The target is the bacterial RNA polymerase subunit sigma-70.

Target sequence: MEDHQIIALYFQRDENAIAQTEQKYLPYCRKIAVQLLGCAEDAEEALNDTWLAAWNCIPPHEPACLRTFLGRLTRNICLKAVRAAHTKKRGSAEMRVVFEEIEEWLASDQDVEREVTQQALADSISEFLGSIPDAERKVFVRRYWYMQSVSEIAEAHGFSESKVKSMLFRSRKKLYTKLKKEHYL

Starting binder sequence: GEKELRIEGQTTAFAFLIHQLVNTLRSAKRKGAGKAERKAIIADVRKKYKEVRANPKTKMEEITGDEDVLDHAQEIMDFADGYLEGAIQDLQ

Co-folded model of the target and the binder:
């Protein structure tokens, strides 16, 4: 498929644009990603990010040369990943622990009948964070925004790990109760 | 301040919505969904994820121009991409 036809699919919001882009430009973009990241697993992650970024940028961006545009996207994503890897290598493992923790305490066996708007949920959580004591808020933010371990949080605040766990338990329970009352759970 | 609380609300809401999609996938696996049903659920989850993924970045950009905050939010969203993809592959 010619590049102008692929770009037209993006403007039509036809998801086949992604498949056609990948079919045509995967070898080119993968070469860039492997050269910058040094391993195939990291390269595949960067490539998935590249396809999503192109989908989100086109429209309104209309590249004069699709190949050059995709190469630039891939390079920028990879360079950001390289910079992040120096600080993220242990944080990535803890991100998984944190996400699994959220899944555990928000688990529900019931189908949600009402579609929840993302903005309404965000506003509710911001209200919750504003409603709790400053120390509890800072501990919650370190855990769920900065993805720090209980040990790291305890050291940062001069608390015991037991105290940090207790504070997180109370904050999660308060948030769970609020979200359940508001029918998000 | 207030901007920080709004940004934290956006990222936590994003994580919550990702969890709902992951729970849909895990529930289908537990119930032994057939091949056709699994394919349909995966297609629906992928469609919904594109909507969820697009919104938080736009909202955060309305709140702050701080590149370090936006880069951190992007890092969280990038991790969530892999987390959801793992759940999709487990269902397949």
């Amino acid at each position: 498929m010619e590049d102008h036809q692929i770009i037209a699919l993006y403007f039509q919001r036809d998801e086949n644009a992604i498949a056609q882009t990948e079919q045509k430009y995967l070898p080119y973009c993968r070469k860039i990603a492997v050269q910058l990241l040094g391993c195939a697993e990291d390269a595949e992650e960067a490539l998935n990010d590249t396809w999503l970024a192109a989908w989100n940028c086109i429209p309104p961006h209309e590249p004069a040369c699709l190949r050059t545009f995709l190469g630039r996207l891939t390079r920028n994503i990879c360079l950001k990943a390289v910079r992040a890897a120096h600080t993220k290598k242990r944080g990535s493992a803890e991100m998984r622990v944190v996400f699994e923790e959220i899944e555990e305490w928000l688990a529900s066996d019931q189908d949600v009948e009402r579609e929840v708007t993302q903005q309404a949920l965000a506003d509710s959580i911001s209200e919750f964070l504003g409603s709790i004591p400053d120390a509890e808020r800072k501990v919650f933010v370190r855990r769920y925004w900065y993805m720090q371990s209980v040990s790291e949080i305890a050291e940062a605040h001069g608390f015991s790990e037991s105290k940090v766990k207790s504070m997180l338990f109370r904050s999660r329970k308060k948030l769970y109760t609020k979200l359940k009352k508001e029918h998000y759970l | 301040g207030e901007k920080e609380l709004r940004i934290e609300g956006q990222t936590t809401a994003f994580a919550f919505l990702i969890h709902q999609l992951v729970n849909t996938l895990r529930s289908a696996k537990r119930k032994g969904a057939g091949k056709a049903e699994r394919k349909a659920i995966i297609a629906d989850v992928r469609k919904k994820y594109k909507e969820v993924r697009a919104n938080p970045k736009t909202k955060m950009e309305e709140i702050t121009g701080d590149e370090d905050v936006l880069d951190h939010a992007q890092e969280i969203m990038d991790f969530a991409d892999g987390y959801l993809e793992g759940a999709i592959q487990d269902l397949q």

Every structure and binding outcome here is computationally predicted rather than measured.

## Step 1: G9V/I18H

In the binder's first helix, Gly9 grazes target Ala122, Ile125, Ser126 and Leu129, while Ile18 has no steady partner. Is G9V/I18H favourable or unfavourable for predicted binding?

Prediction: Strongly favourable, and this variant becomes the baseline. Val9 settles against target Ala122, Ile125 and Ser126, and His18 reaches Phe99. Either added contact could explain the gain.

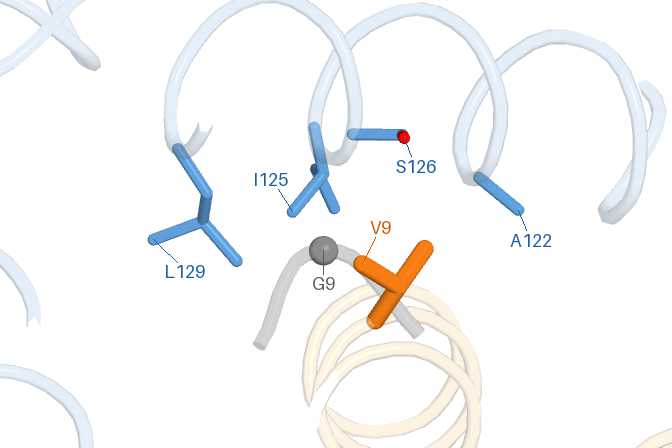
G9V beside target Ala122, Ile125, Ser126 and Leu129, with the old residue gray, the new orange and the target's residues blue. Dashes in these pictures mark polar contacts in a single prediction; some don't hold up in repeat predictions, and the text doesn't count them.

## Step 2: E4R/R30E

Binder Glu4 hydrogen-bonds to target Tyr146, and Arg30, at the helix's other end, forms a salt bridge with target Asp109. What would you expect from E4R/R30E?

Prediction: Expect weaker binding, so the baseline stays. Arg4 keeps the hydrogen bond, but Glu30 has no steady contact. Reversing the charge that paired with target Asp109 is the likely cost.

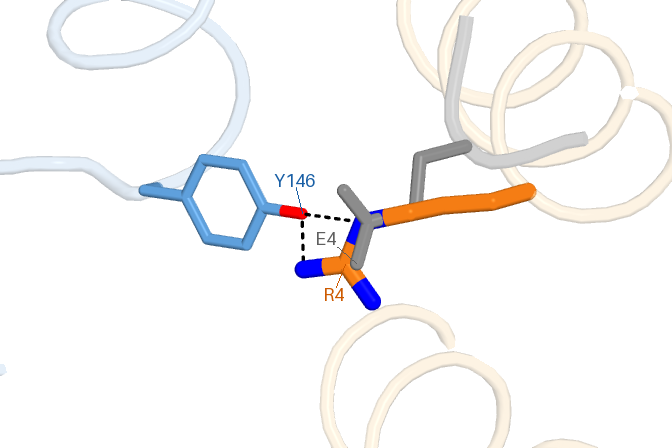
E4R beside target Tyr146.

## Step 3: L5I/E75A

Binder Leu5 rests on target Leu129, and Glu75, in the third helix, brushes target Met95. Does L5I/E75A reduce the binder's modelled hold?

Prediction: No, the hold is about the same, and neither edit is kept. Ile5 loses its contact and Ala75 still brushes target Met95, suggesting that neither original side chain contributes much here.

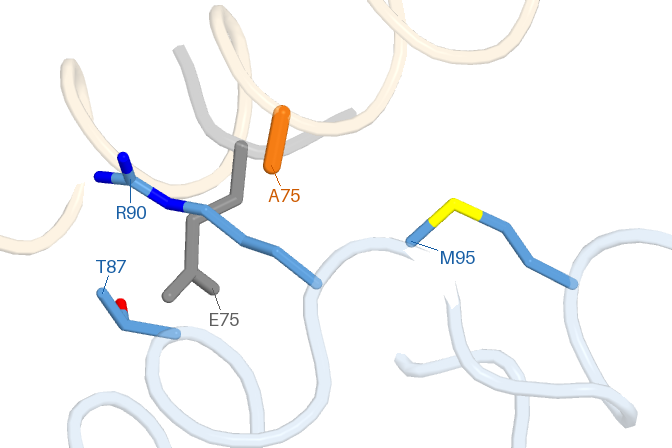
E75A near target Thr87, Arg90 and Met95.

## Step 4: T11L/Y83H

Binder Thr11 touches target Trp145. Tyr83, in the third helix, lies against target Phe99 and Glu100 and hydrogen-bonds to Glu103. Is T11L/Y83H predicted to be a poorer binder than the baseline?

Prediction: Yes, far poorer, and it is dropped. Leu11 still meets target Trp145, while His83 keeps the hydrogen bond but loses the packing. The smaller ring may be responsible, though the bulkier Leu11 could contribute.

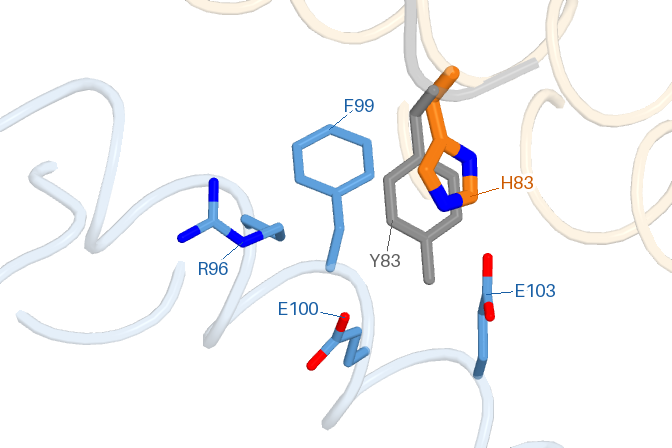
Y83H among target Arg96, Phe99, Glu100 and Glu103.

## Step 5: A15L

Ala15, midway along the binder's first helix, makes no lasting target contact. Does the A15L variant bind more tightly than the baseline in the model?

Prediction: Yes, more tightly, and A15L is carried forward. Leu15 reaches target Phe99, probably burying hydrophobic surface that alanine is too short to cover.

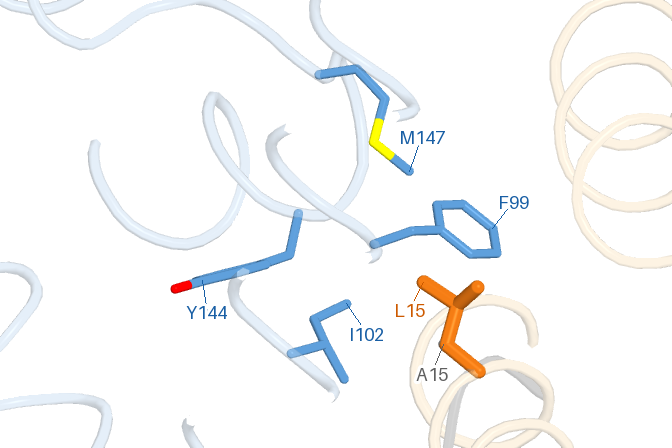
A15L with target Phe99, Ile102, Tyr144 and Met147.

## Step 6: Q10E/Y83K

Binder Gln10 hydrogen-bonds to target Gln118 and Gln119, and Tyr83 engages target Phe99, Glu100 and Glu103. Would predicted binding be better or worse after Q10E/Y83K?

Prediction: Much worse, so the baseline stands. Glu10 loses its hydrogen bonds. Lys83 forms a salt bridge with target Glu103 but gives up the ring's packing. The new charge pair apparently cannot repay these losses.

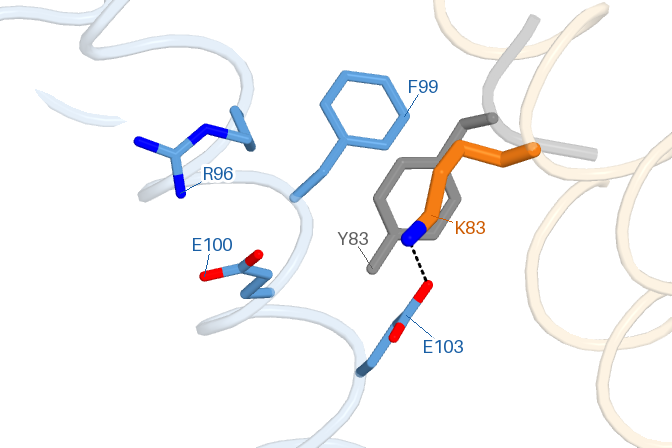
Y83K facing target Arg96, Phe99, Glu100 and Glu103.

## Step 7: H19A/Y83R

Binder His19 touches target Phe99, Ile102 and Glu103 and hydrogen-bonds to the Phe99 backbone. Binder Tyr83 shares that patch. Is H19A/Y83R favourable or unfavourable for computed binding?

Prediction: Neither; it looks neutral and is not kept. Ala19 retains contact with target Ile102 and Glu103. Arg83 lies against target Phe99 and forms salt bridges with Glu100 and Glu103, but approaches the target's positive Arg96. Gains and losses may cancel.

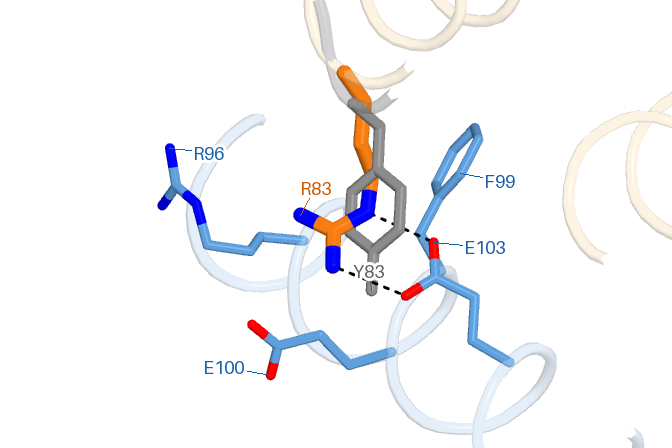
Y83R among target Arg96, Phe99, Glu100 and Glu103.

## Step 8: I76V

Ile76, in the binder's third helix, sits against target Trp145 and Met147. What would you expect from I76V?

Prediction: Expect weaker binding, so isoleucine stays. Val76 touches target Met147 but no longer Trp145, suggesting that isoleucine's extra carbon is needed to reach the ring.

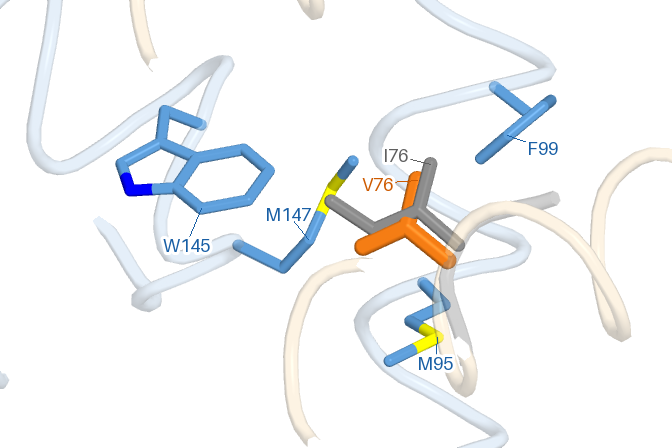
I76V with target Met95, Phe99, Trp145 and Met147.

## Step 9: V9L/Y83K

Binder Val9 contacts target Ala122, Ile125 and Ser126, while Tyr83 spans target Phe99, Glu100 and Glu103. Does V9L/Y83K loosen the predicted hold?

Prediction: Yes, greatly, and both edits are discarded. Leu9 loses target Ala122. Lys83 touches target Phe99 and pairs with Glu103 but misses Glu100. As in step 6, lysine seems a poor substitute for the ring, though it is not tested alone.

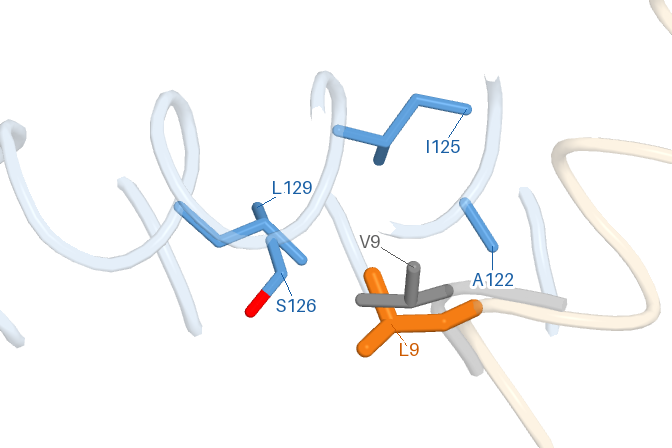
V9L beside target Ala122, Ile125, Ser126 and Leu129.

## Step 10: L15N/Q20M

Binder Leu15 leans on target Phe99, and Gln20 hydrogen-bonds to the backbone of target Tyr184. Is L15N/Q20M expected to be a poorer binder than the baseline?

Prediction: Yes, a poorer binder, and it is set aside. Asn15 only skims target Phe99, Tyr144 and Met147, while Met20 trades the hydrogen bond for contact with target Val116 and Tyr184. This fits a preference for hydrophobic bulk at position 15, though the lost bond may also matter.

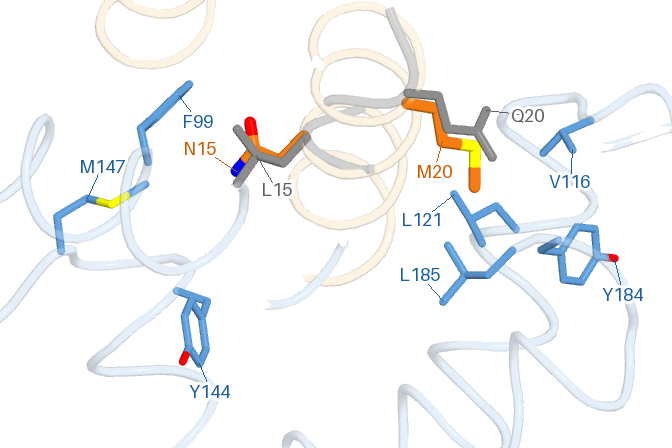
L15N/Q20M with target residues including Phe99, Val116, Tyr144, Met147 and Tyr184.

## Step 11: V9W/Y83F

Binder Val9 nestles against target Ala122, Ile125 and Ser126, and Tyr83 adds to its packing a hydrogen bond with target Glu103. Should we expect V9W/Y83F to bind more tightly than the baseline?

Prediction: No, less tightly, so nothing changes. Trp9 meets target Ser126 and Leu129, perhaps being too large for valine's spot. Phe83 keeps the packing but lacks the hydroxyl for the hydrogen bond. Either edit could be responsible.

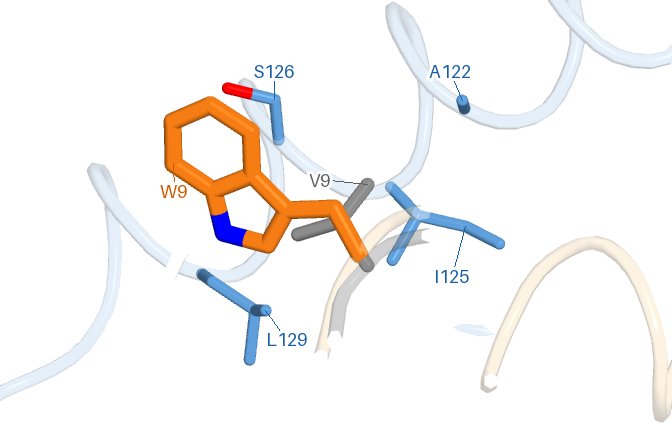
V9W near target Ala122, Ile125, Ser126 and Leu129.

## Step 12: V9G

V9G removes the binder side chain that touches target Ala122, Ile125 and Ser126. Would modelled binding be better or worse?

Prediction: Neither, it should be similar, and the baseline keeps Val9. Gly9 makes only glancing contact, but binder Leu5 gains a backbone hydrogen bond to target Ser126 and touches Leu129 and Gly130, which may compensate. This points to I18H as the likelier source of the gain in step 1.

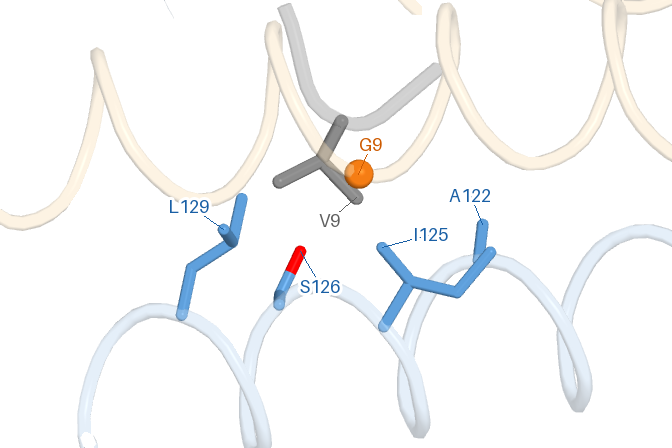
V9G beside target Ala122, Ile125, Ser126 and Leu129.

## Step 13: F79Y/Y83R

Binder Phe79 lies against target Met95, Arg96 and Phe99. One turn along, Tyr83 meets target Phe99, Glu100 and Glu103. Is F79Y/Y83R favourable or unfavourable for predicted binding?

Prediction: Strongly unfavourable, and the baseline remains. Tyr79 keeps the same partners. Arg83 touches target Phe99 and pairs with Glu103, without the Glu100 salt bridge of step 7. Since that arginine variant is neutral, arginine alone cannot safely be blamed, and the contacts do not explain so large a drop.

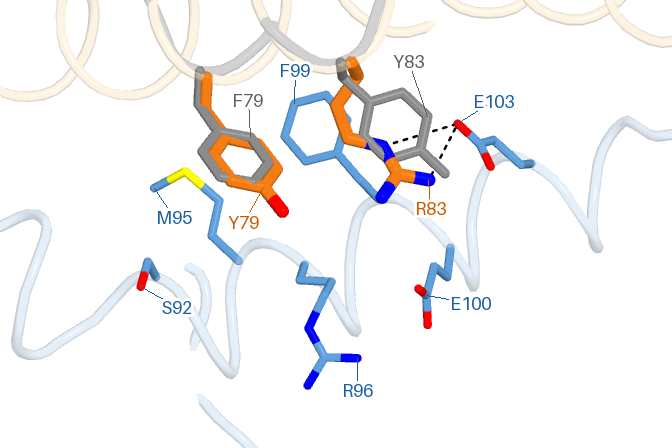
F79Y/Y83R, with the old binder laid onto the new pose, near target Met95, Arg96, Phe99, Glu100 and Glu103.

## Step 14: A73L

Ala73, in the binder's third helix, touches target Trp145. What would you expect from A73L?

Prediction: Expect roughly unchanged binding, so alanine stays. Leu73 meets the same tryptophan and finds no new partner, which may be why its extra bulk adds little.

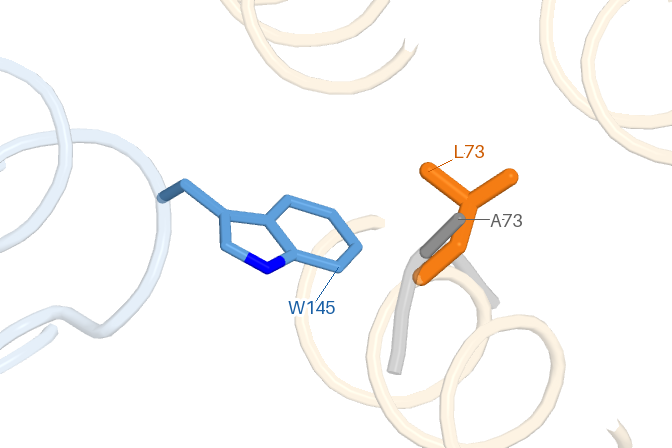
A73L against target Trp145.

## Step 15: E8M/V9G

Binder Glu8 lies against target Val141 and Trp145, and Val9 against target Ala122, Ile125 and Ser126. Does E8M/V9G reduce the computed hold?

Prediction: No, the hold becomes firmer, and both edits enter the baseline. Met8 keeps glutamate's partners and adds target Leu129 and Phe140, while Gly9 again makes only light contact. Because V9G alone is neutral, the credit probably goes to methionine, which replaces a charge in hydrophobic surroundings.

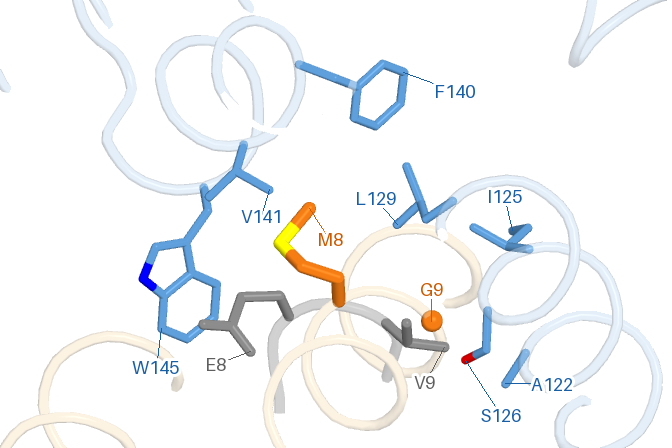
E8M/V9G with target Ala122, Ile125, Ser126, Leu129, Phe140, Val141 and Trp145.

## Step 16: F16I/H19A

Binder Phe16 contacts target Trp105, Leu106, Leu175, Leu179 and Leu185, and His19 now touches target Ile102, Glu103 and Leu106. Is F16I/H19A predicted to be a poorer binder than the baseline?

Prediction: No, it is a better binder, and both edits are kept. Ile16 retains target Trp105 and Leu106, and Ala19 retains Ile102. Binder Asn23 gains a hydrogen bond to the backbone of target Glu103, and binder Ser27 one to target Gln110. Smaller side chains may let the helix seat better, though neither edit is isolated.

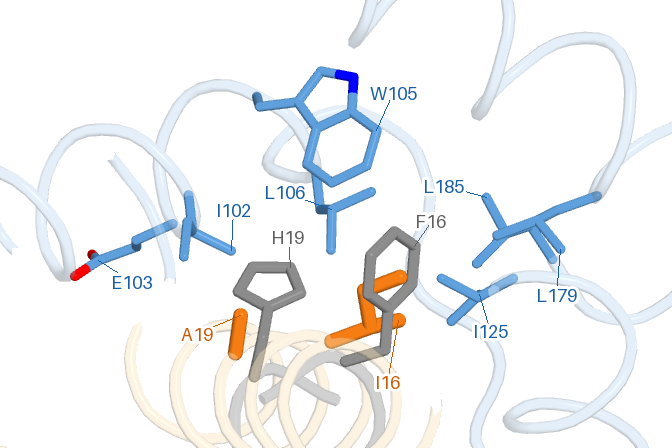
F16I/H19A with target residues including Ile102, Glu103, Trp105, Leu106, Leu179 and Leu185.

## What the target wants

The best design overall carries E8M/A15L/F16I/I18H/H19A and is predicted to bind far better than the start.

Final sequence: GEKELRIMGQTTAFLILHAQLVNTLRSAKRKGAGKAERKAIIADVRKKYKEVRANPKTKMEEITGDEDVLDHAQEIMDFADGYLEGAIQDLQ

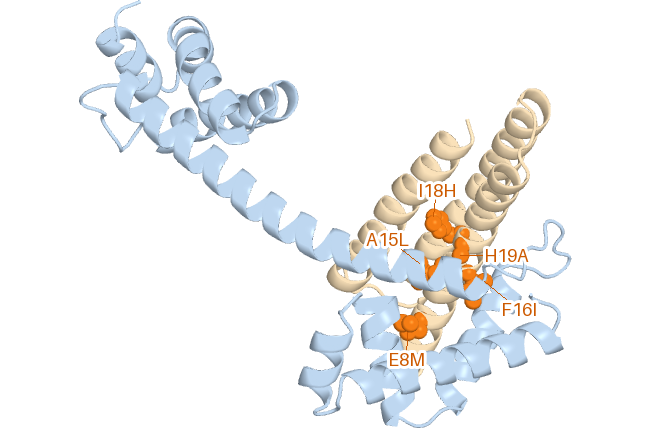
The final complex, with the target pale blue, the binder pale orange and side chains that differ from the start as orange spheres.

Along the binder's first helix, the predictions favour methionine at 8, against target Leu129, Phe140, Val141 and Trp145, and leucine at 15, against target Phe99 and Ile102. Histidine at 18 probably helps by also meeting Phe99. The smaller Ile16 and Ala19 are favoured as a pair. Position 9 accepts glycine or valine, while larger residues appear only in paired edits that fare worse.

In the third helix, the predictions favour keeping Ile76 against target Trp145 and Met147, and Phe79 and Tyr83 around target Phe99. Tyrosine offers both a ring and a hydrogen bond to target Glu103. Every variant replacing it fares worse except H19A/Y83R, though each carries a second edit.

The predictions argue against shortening Ile76 and, less certainly, against a small polar residue at 15, an acid at 30, or trading the ring at 83 for a lone salt bridge.